The site on the C-type lysozyme inhibitor domain-containing protein from Zymomonas posed a mixed chemical problem. Its strands displayed aromatic and aliphatic side chains among charges of both signs, while its loops offered backbone groups and small polar residues. The binder, an antibody Fv, had to complement both kinds of surface.

Target sequence: MKLKYLTLLALFVTTPILAEETSKNINIQEKSYHYLCDNKKNVTAHYINSEDQSRKETVSFLRLDIGDQSYGLTEAVSASGERYIGHHGLDLSHGLIWWSKGDSAFLSVFKGDNAQNSRIIYRNCRLLK

Starting Fv: VH: EVQLVQSGAEVKKPGESLKISCKGSGYTSTNYWVGWVRQMPGKGLEWMGIINPELSSTRYSPSFQGQVTISADKSITTAYLQWSSLKASDTAMYYCARQEEDSPRDYWGQGTLVTVSS VL: DIVMTQTPLSSPVTLGQPASISCRSSQSLVGPSGKDKLSWLQQRPGQPPRLLIYDASKRASGVPDRFSGSGAGTDFTLKISRVEAEDVGVYYCMQSKGIVNTFGGGTKVEIK

Computed backbone of the complex, before any changes:
Amino acid sequence: MKLKYLTLLALFVTTPILAEETSKNINIQEKSYHYLCDNKKNVTAHYINSEDQSRKETVSFLRLDIGDQSYGLTEAVSASGERYIGHHGLDLSHGLIWWSKGDSAFLSVFKGDNAQNSRIIYRNCRLLK
Amino acid sequence: EVQLVQSGAEVKKPGESLKISCKGSGYTSTNYWVGWVRQMPGKGLEWMGIINPELSSTRYSPSFQGQVTISADKSITTAYLQWSSLKASDTAMYYCARQEEDSPRDYWGQGTLVTVSS
Amino acid sequence: DIVMTQTPLSSPVTLGQPASISCRSSQSLVGPSGKDKLSWLQQRPGQPPRLLIYDASKRASGVPDRFSGSGAGTDFTLKISRVEAEDVGVYYCMQSKGIVNTFGGGTKVEIK
């Protein structure tokens, strides 16, 4: 007669203790901005910001909704305005750059990893009220 | 290496026109903002306006709207600042500036001193 | 326009002592990314300005760690922990949230 309950227990030890304490210090905010670009093109920019109050840092991601498609971008360095980049943003071989400053923005595409040689595809995007 | 080289110093009389230039080199993209900054003798910095040569989009600060023209020629990577009729109060140092896209560094021209006197 | 107010106008400092410069904006400089779009620039005598600090607290490339920025929202501070002779010049805060930047009035740092 051998042991049927060696299964044990394999402890479903969900000990979420640290997770609960940590979540009290992390704030997630989403803000959405609607843009009208040249040739009546519409872009909705969803800024998803995670603030860790204990570290006083903000991590920012961007979801762009264009028509029925959504594109995910991550924050890139920019001393002026805001810049987001996604290397798989458009398709397997093309990335996207979203740059916004004040009420103005544009969307650019680049090939491969060559983000320094981009082409604007959505021009003169202006923030809608 | 990115460089902004401005046209030389100017001595002008009131009522004359002037167009000064800021030529960029060491980068391949025309999709960037170039700004013009005024510094009157003994005074602080004033942002006049910006242009993105790729977009042909120009924006002015309110106190400079209608006072100057900012333009660019992307085929030669050059931005311009232009007056149709200079005043003595236009005597100042004028800088062009842009931001590096891939690092938190800005680039400034060496300045163009404009002197307007009778 | 976002108005930037800077104090003091002049900061005479003994070599090796700290300096502190304040900047206040007429509206929040928090951009869509949740970052404060506030920069500090240094203009040495006879030279163009250069970027020291961006996003309120991040040092630009090649800037010594004796320069630090702090603050959020509308109130910002630049600190120089130990002033050196090469730090003489005028310091400007600048907002880069709006489509056109605006500067503070400047603070002259000088050795006394």

All structures and binding outcomes described here were computed, and none was measured. Binder residues are marked heavy or light, and all others belong to the target. Numbering is sequential along each chain and follows no antibody convention. Each step was compared with the parent sequence, the best design up to that point.

## Step 1: Heavy 55 and 99, light 101

With heavy Leu55Met/heavy Gln99Ile/light Asn101His in place, the target was predicted to be engaged less well than by the parent sequence. Heavy Gln99 had packed against Ala79 and Ser80 and hydrogen-bonded to the Ser80 backbone; isoleucine, lacking a polar group, only grazed Ser80. Heavy Met55 kept Phe106 and Ile120 but lost Arg123. Light His101 bonded to Ser80 instead of Lys101, which also lost two bonds to the light-chain backbone. The broken polar contacts probably contributed, and the replacements were dropped.

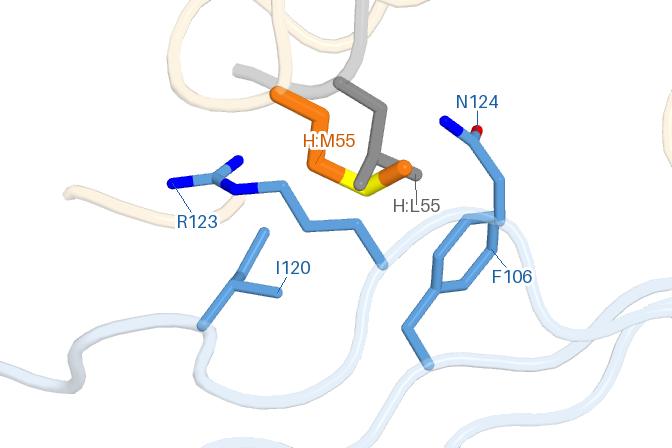
Heavy Leu55Met, with the old side chain gray, the new one orange, and target Phe106, Ile120, Arg123 and Asn124 blue. Only one of the repeated predictions is pictured each time, with dashes for its possible hydrogen bonds; only those that persist from model to model count as bonds in the text.

## Step 2: Light 32

With light Pro32Val, the modelled complex seemed about as tightly bound. Valine, similarly compact and nonpolar, still lay against Tyr33, Tyr47 and Glu82, although a backbone hydrogen bond to Asn49 disappeared. Proline was retained.

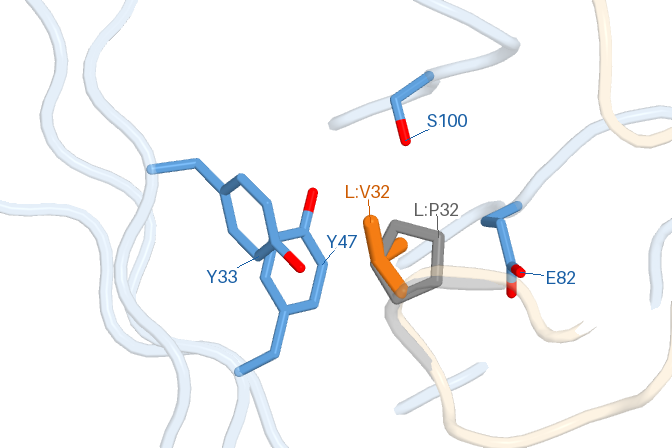
Light Pro32Val beside Tyr33, Tyr47 and Glu82.

## Step 3: Heavy 55, 57 and 99

Predicted affinity following heavy Leu55Met/Ser57His/Gln99Phe turned out lower. Heavy Phe99 covered Ala79 and Ser80 but could not supply glutamine's hydrogen bond, and light Ser96 lost its bond to the Ala79 backbone. Heavy Met55 again gave up Arg123, while heavy His57 made only glancing contacts. As in step 1, the effects at heavy 55 and 99 could not be separated. The parent sequence stood.

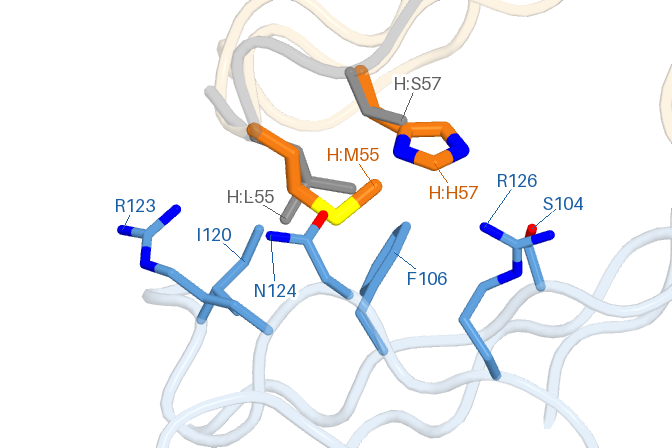
Heavy Leu55Met/Ser57His near Ser104, Phe106, Ile120 and Arg123.

## Step 4: Heavy 31, light 97 and 101

Once heavy Asn31Met/light Lys97Gln/light Asn101Thr was made, the Fv was expected to bind far worse. Heavy Asn31 had rested on Phe106 and Ile120, whereas methionine found no lasting partner. Both light replacements preserved their hydrogen bonds, to Gly102 and Lys101 respectively. Suspicion therefore fell on heavy 31, though the contacts hardly explained so large a loss. None was kept.

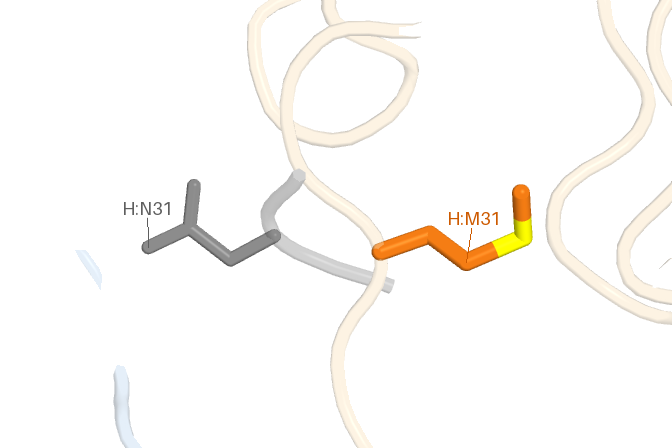
Heavy Asn31Met, with the old binder laid onto the new pose and no target residue near enough to draw.

## Step 5: Heavy 31, 99 and 105

With heavy Asn31Gln/Gln99Glu/Arg105Asp in place, predicted binding rose. Heavy Glu99 hydrogen-bonded to the Ser80 side chain instead of its backbone, a natural pairing of carboxylate and hydroxyl. Heavy Gln31 held Ile120 but not Phe106, which heavy Trp33 now met, and heavy Thr30 gained a backbone bond to Gln116. Heavy 105 made no stable contact before or after, though the added negative charge may have suited a site bearing Arg83 and Lys101. All three entered the parent sequence.

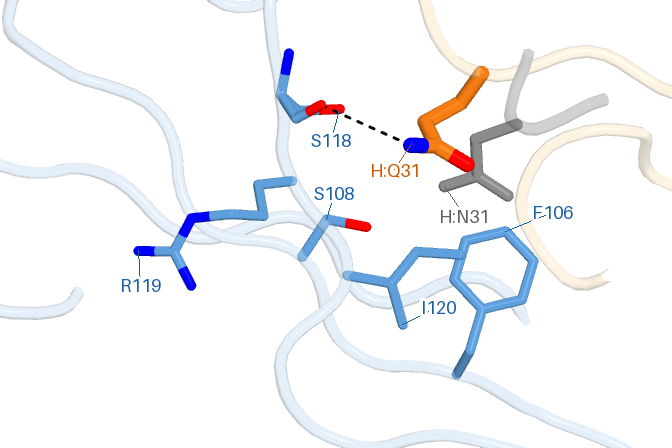
Heavy Asn31Gln near Phe106, Ser118 and Ile120.

## Step 6: Heavy 30

With heavy Thr30Asn in place, the modelled target was engaged better than by the parent sequence. Asparagine preserved threonine's hydrogen bonds to the Gln116 and Ser118 backbones and added packing against Asn117, so its longer reach apparently suited this polar loop. Elsewhere, heavy Glu100 and Ser103 gained backbone bonds to Ala79, and heavy Glu99 formed a salt bridge with Lys101, while heavy Asp102 lost one with Arg83. The replacement was carried forward.

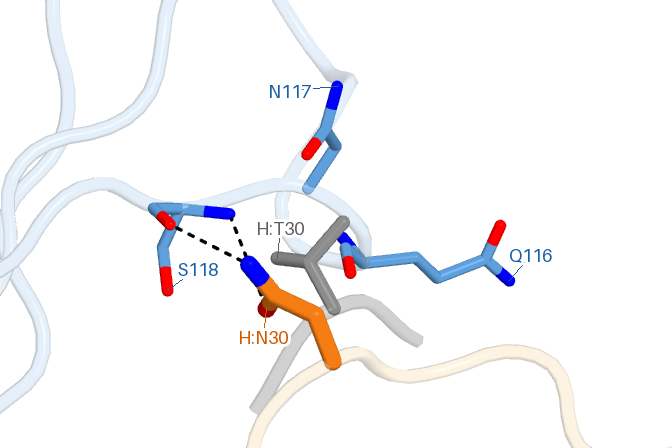
Heavy Thr30Asn beside Gln116, Asn117 and Ser118.

## Step 7: Light 96

With light Ser96Val, the computed complex seemed about as tightly bound. Serine had only brushed Ser80 and Gly81; valine packed against the first and made a backbone bond with the second. The closer fit brought no evident benefit, and serine stayed.

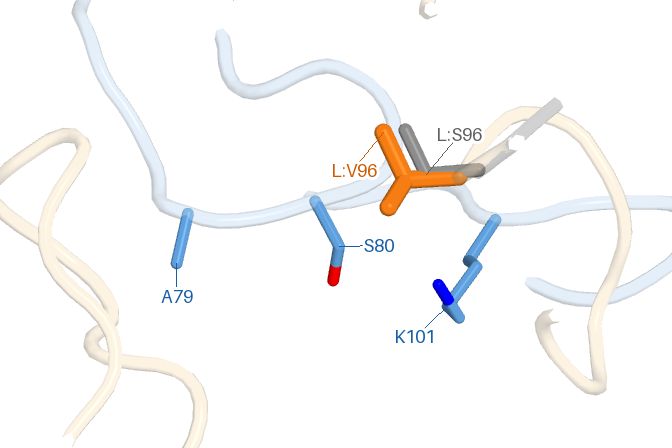
Light Ser96Val near Ala79, Ser80 and Lys101.

## Step 8: Heavy 103 and 105, light 33

Predicted affinity following heavy Ser103His/heavy Asp105Tyr/light Ser33Ile turned out far lower. Previously, heavy Ser103 had shared a backbone bond with Ala79, heavy Asp105 had skirted that residue, and light Ser33 had hydrogen-bonded to Glu82. The variant could not be placed reliably on the target, so crowding by three larger side chains remained a conjecture. It was discarded.

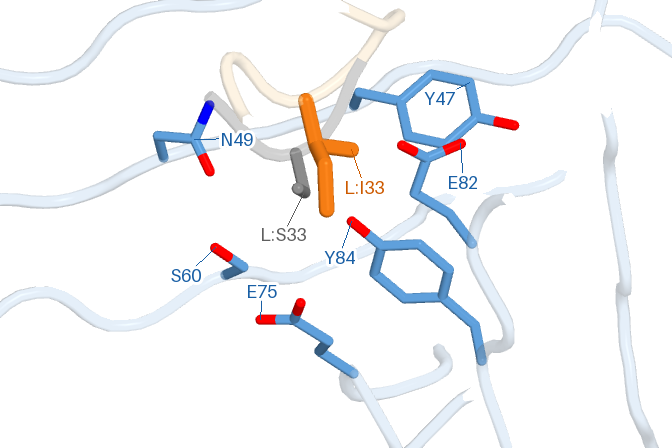
Light Ser33Ile with Tyr47, Asn49, Glu75 and Glu82.

## Step 9: Heavy 30, light 35 and 99

Given heavy Asn30Ser/light Lys35Leu/light Ile99Asn, the Fv was expected to bind worse. Light Leu35 could not reproduce lysine's salt bridge to Glu75, and heavy Ser30 held the loop backbone but lost Asn117. Light Asn99 exchanged packing on Lys101 for hydrogen bonds to Asp103, which lost its salt bridge with heavy Arg59. The two broken ion pairs may have outweighed the new bonds. The parent sequence was unchanged.

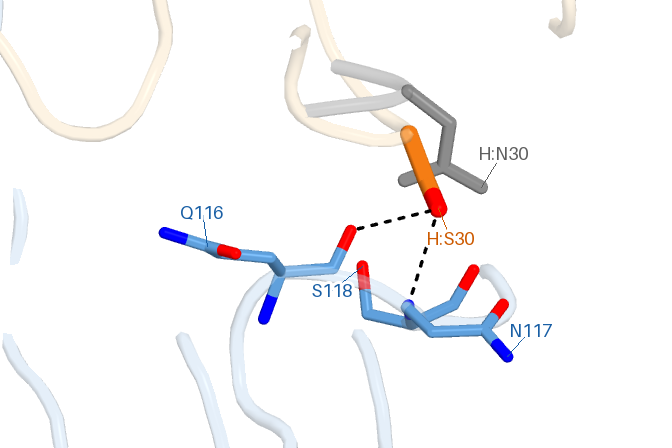
Heavy Asn30Ser beside Gln116, Asn117 and Ser118.

## Step 10: Heavy 33 and 52, light 99

With heavy Trp33Tyr/heavy Asn52His/light Ile99Val in place, computed binding rose. Heavy Tyr33 kept tryptophan's contact with Trp99 and also lay against Lys101, from which the shorter light Val99 largely withdrew. Heavy His52 packed against Phe106, which asparagine had scarcely reached. These rings plausibly suited the aromatic patch and the lysine's hydrocarbon stem, though no replacement was tested alone. Heavy Asn30 and Gln31 also gained hydrogen bonds to Asn117 and the Ser118 backbone, respectively. All three replacements were adopted.

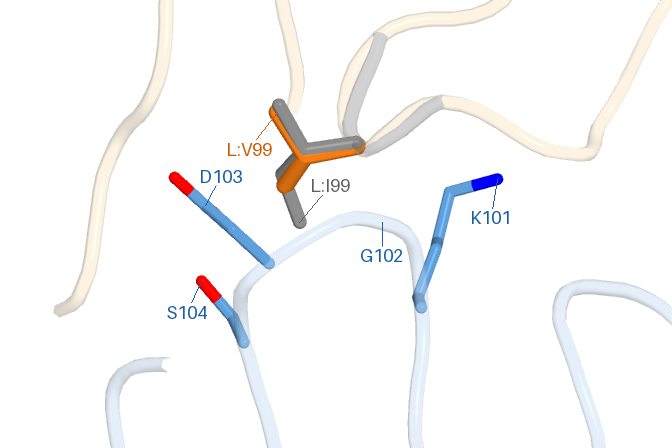
Light Ile99Val near Lys101, Gly102, Asp103 and Ser104.

## Step 11: Heavy 104, light 32 and 33

With heavy Pro104His/light Pro32Ile/light Ser33His in place, predicted engagement roughly matched that of the parent sequence. Heavy His104 still rested on Val77. Light Ile32 lost target Tyr33 but gained a backbone bond to Glu82, perhaps offsetting the bonds to that residue given up by light His33. The set was not retained.

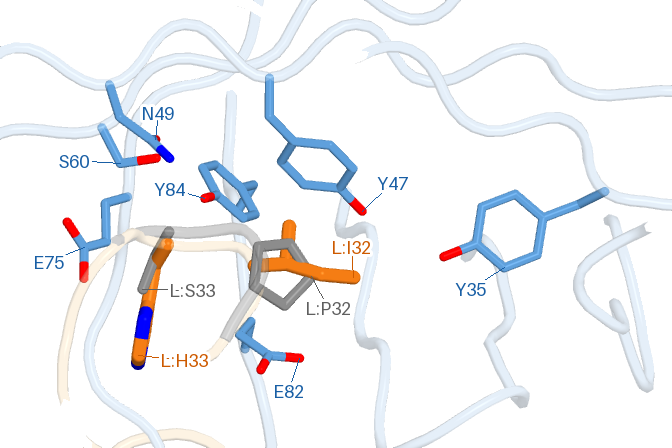
Light Pro32Ile/Ser33His among Tyr47, Asn49, Glu75 and Glu82.

## Step 12: Light 96 again

With light Ser96Val on the newer parent sequence, the modelled complex seemed about equally tight. Valine again turned marginal contacts into packing on Ser80 and a backbone bond with Gly81, and again was left out.

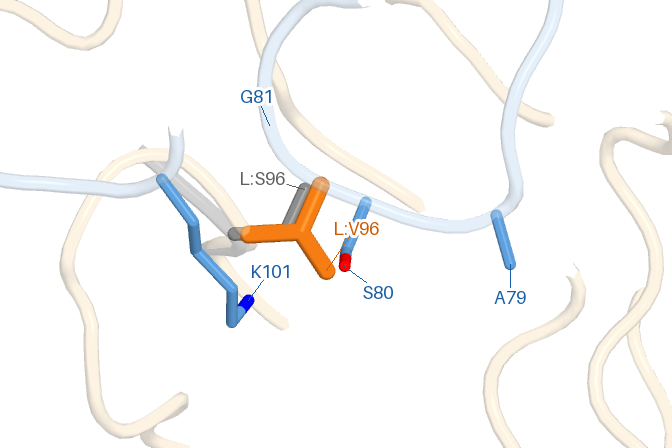
Light Ser96Val near Ala79, Ser80, Gly81 and Lys101.

## Step 13: Light 37, 96 and 98

Computed affinity following light Lys37Arg/Ser96Val/Gly98Glu turned out essentially unchanged. Light Arg37 kept lysine's bond to the Gly81 backbone and added one to that of Ser78, while light Val96 behaved as before. Light Glu98, however, lost glycine's backbone bond to Lys101. Gains and losses may have cancelled, and the parent sequence remained.

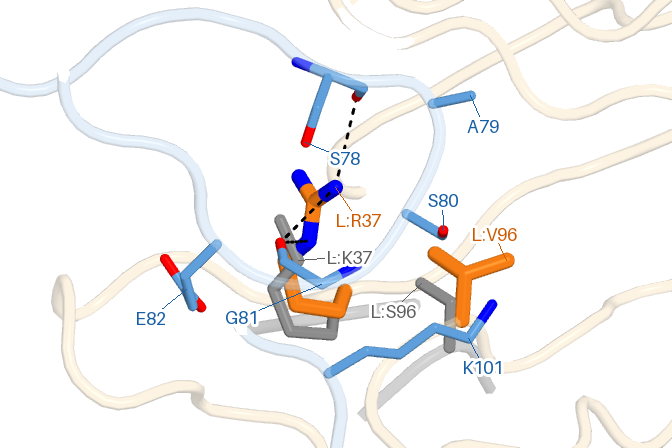
Light Lys37Arg/Ser96Val beside Ser78, Ser80, Gly81 and Glu82.

## Step 14: Heavy 50, 57 and 103

Once heavy Ile50Glu/Ser57Asn/Ser103Gly was made, the Fv was predicted to bind far worse. Heavy Glu50 replaced nonpolar packing on Lys101 with a salt bridge, heavy Gly103 lost the backbone bond to Ala79, and heavy 57 stayed peripheral. Heavy Arg59 also lost its pairing with Asp103. The cost of burying a carboxylate, or a loop loosened by glycine, could have been responsible. All three were dropped.

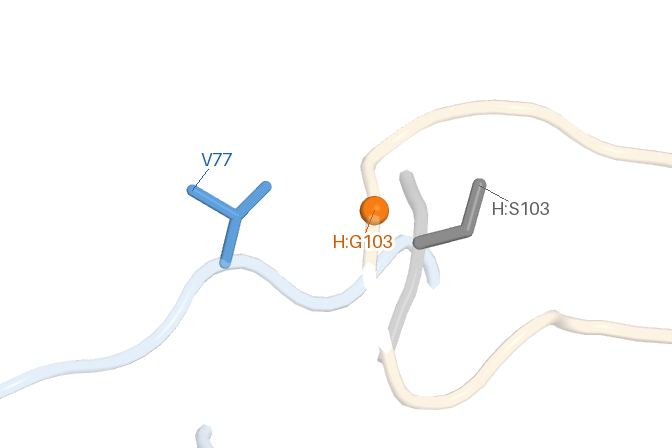
Heavy Ser103Gly near Val77.

## Step 15: Light 32 again

With light Pro32Ala in place, predicted binding stayed about level. Alanine no longer packed against target Tyr33 or Glu82, but kept Tyr47 and the backbone bond to Asn49 and added one to Glu82. The proline ring thus seemed dispensable, although it was retained.

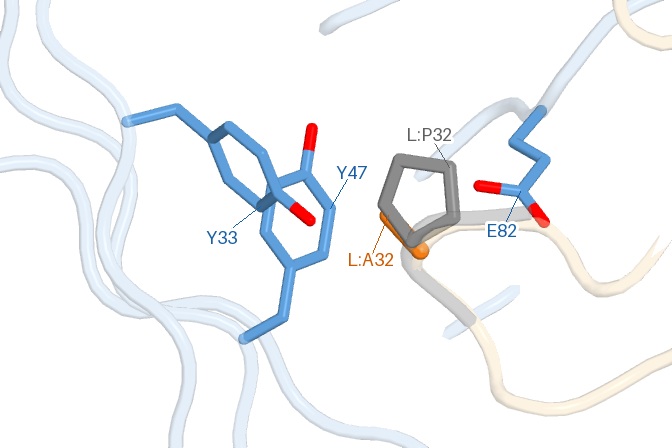
Light Pro32Ala beside target Tyr33, Tyr47 and Glu82.

## What the target favored

The best design came from step 10 and was predicted to bind far better than the starting Fv, with a confidently modelled interface. It carried heavy Thr30Asn/Asn31Gln/Trp33Tyr/Asn52His/Gln99Glu/Arg105Asp and light Ile99Val.

Final Fv: VH: EVQLVQSGAEVKKPGESLKISCKGSGYTSNQYYVGWVRQMPGKGLEWMGIIHPELSSTRYSPSFQGQVTISADKSITTAYLQWSSLKASDTAMYYCAREEEDSPDDYWGQGTLVTVSS VL: DIVMTQTPLSSPVTLGQPASISCRSSQSLVGPSGKDKLSWLQQRPGQPPRLLIYDASKRASGVPDRFSGSGAGTDFTLKISRVEAEDVGVYYCMQSKGVVNTFGGGTKVEIK

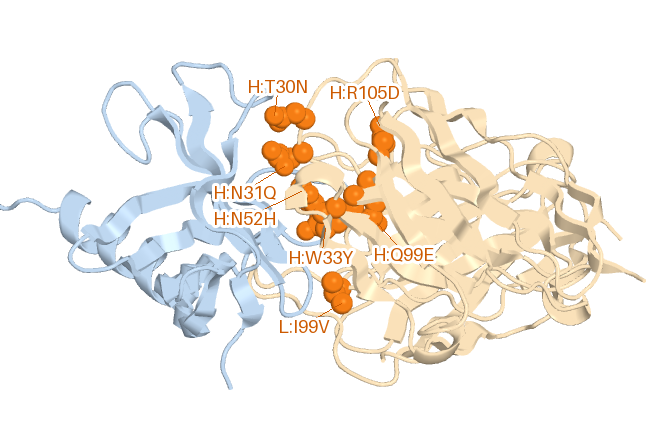
The whole final complex, with the target pale blue, the binder pale orange and the side chains changed from the start as orange spheres.

The predictions favored polar partners for the loops: amides at heavy 30 and 31 for Gln116 to Ser118, a hydrogen-bonding side chain at heavy 99 for Ser80, and backbone bonds from heavy 100 and 103 to Ala79. Over Trp99, Lys101, Phe106 and Ile120, they favored rings at heavy 33 and 52 and branched aliphatic residues at heavy 50 and 55. Cations at heavy 59 and light 35 matched Asp103 and Glu75. Only heavy Thr30Asn improved predicted binding in isolation, so the other preferences were inferred from grouped replacements.

Light 32 accepted several nonpolar side chains, and light 96 took serine or valine, without gain. The predictions argued against sets that put hydrophobic residues at heavy 99, methionine at heavy 31 or 55, a carboxylate at heavy 50, or glycine or histidine at heavy 103, and against those that broke the salt bridges to Asp103 and Glu75.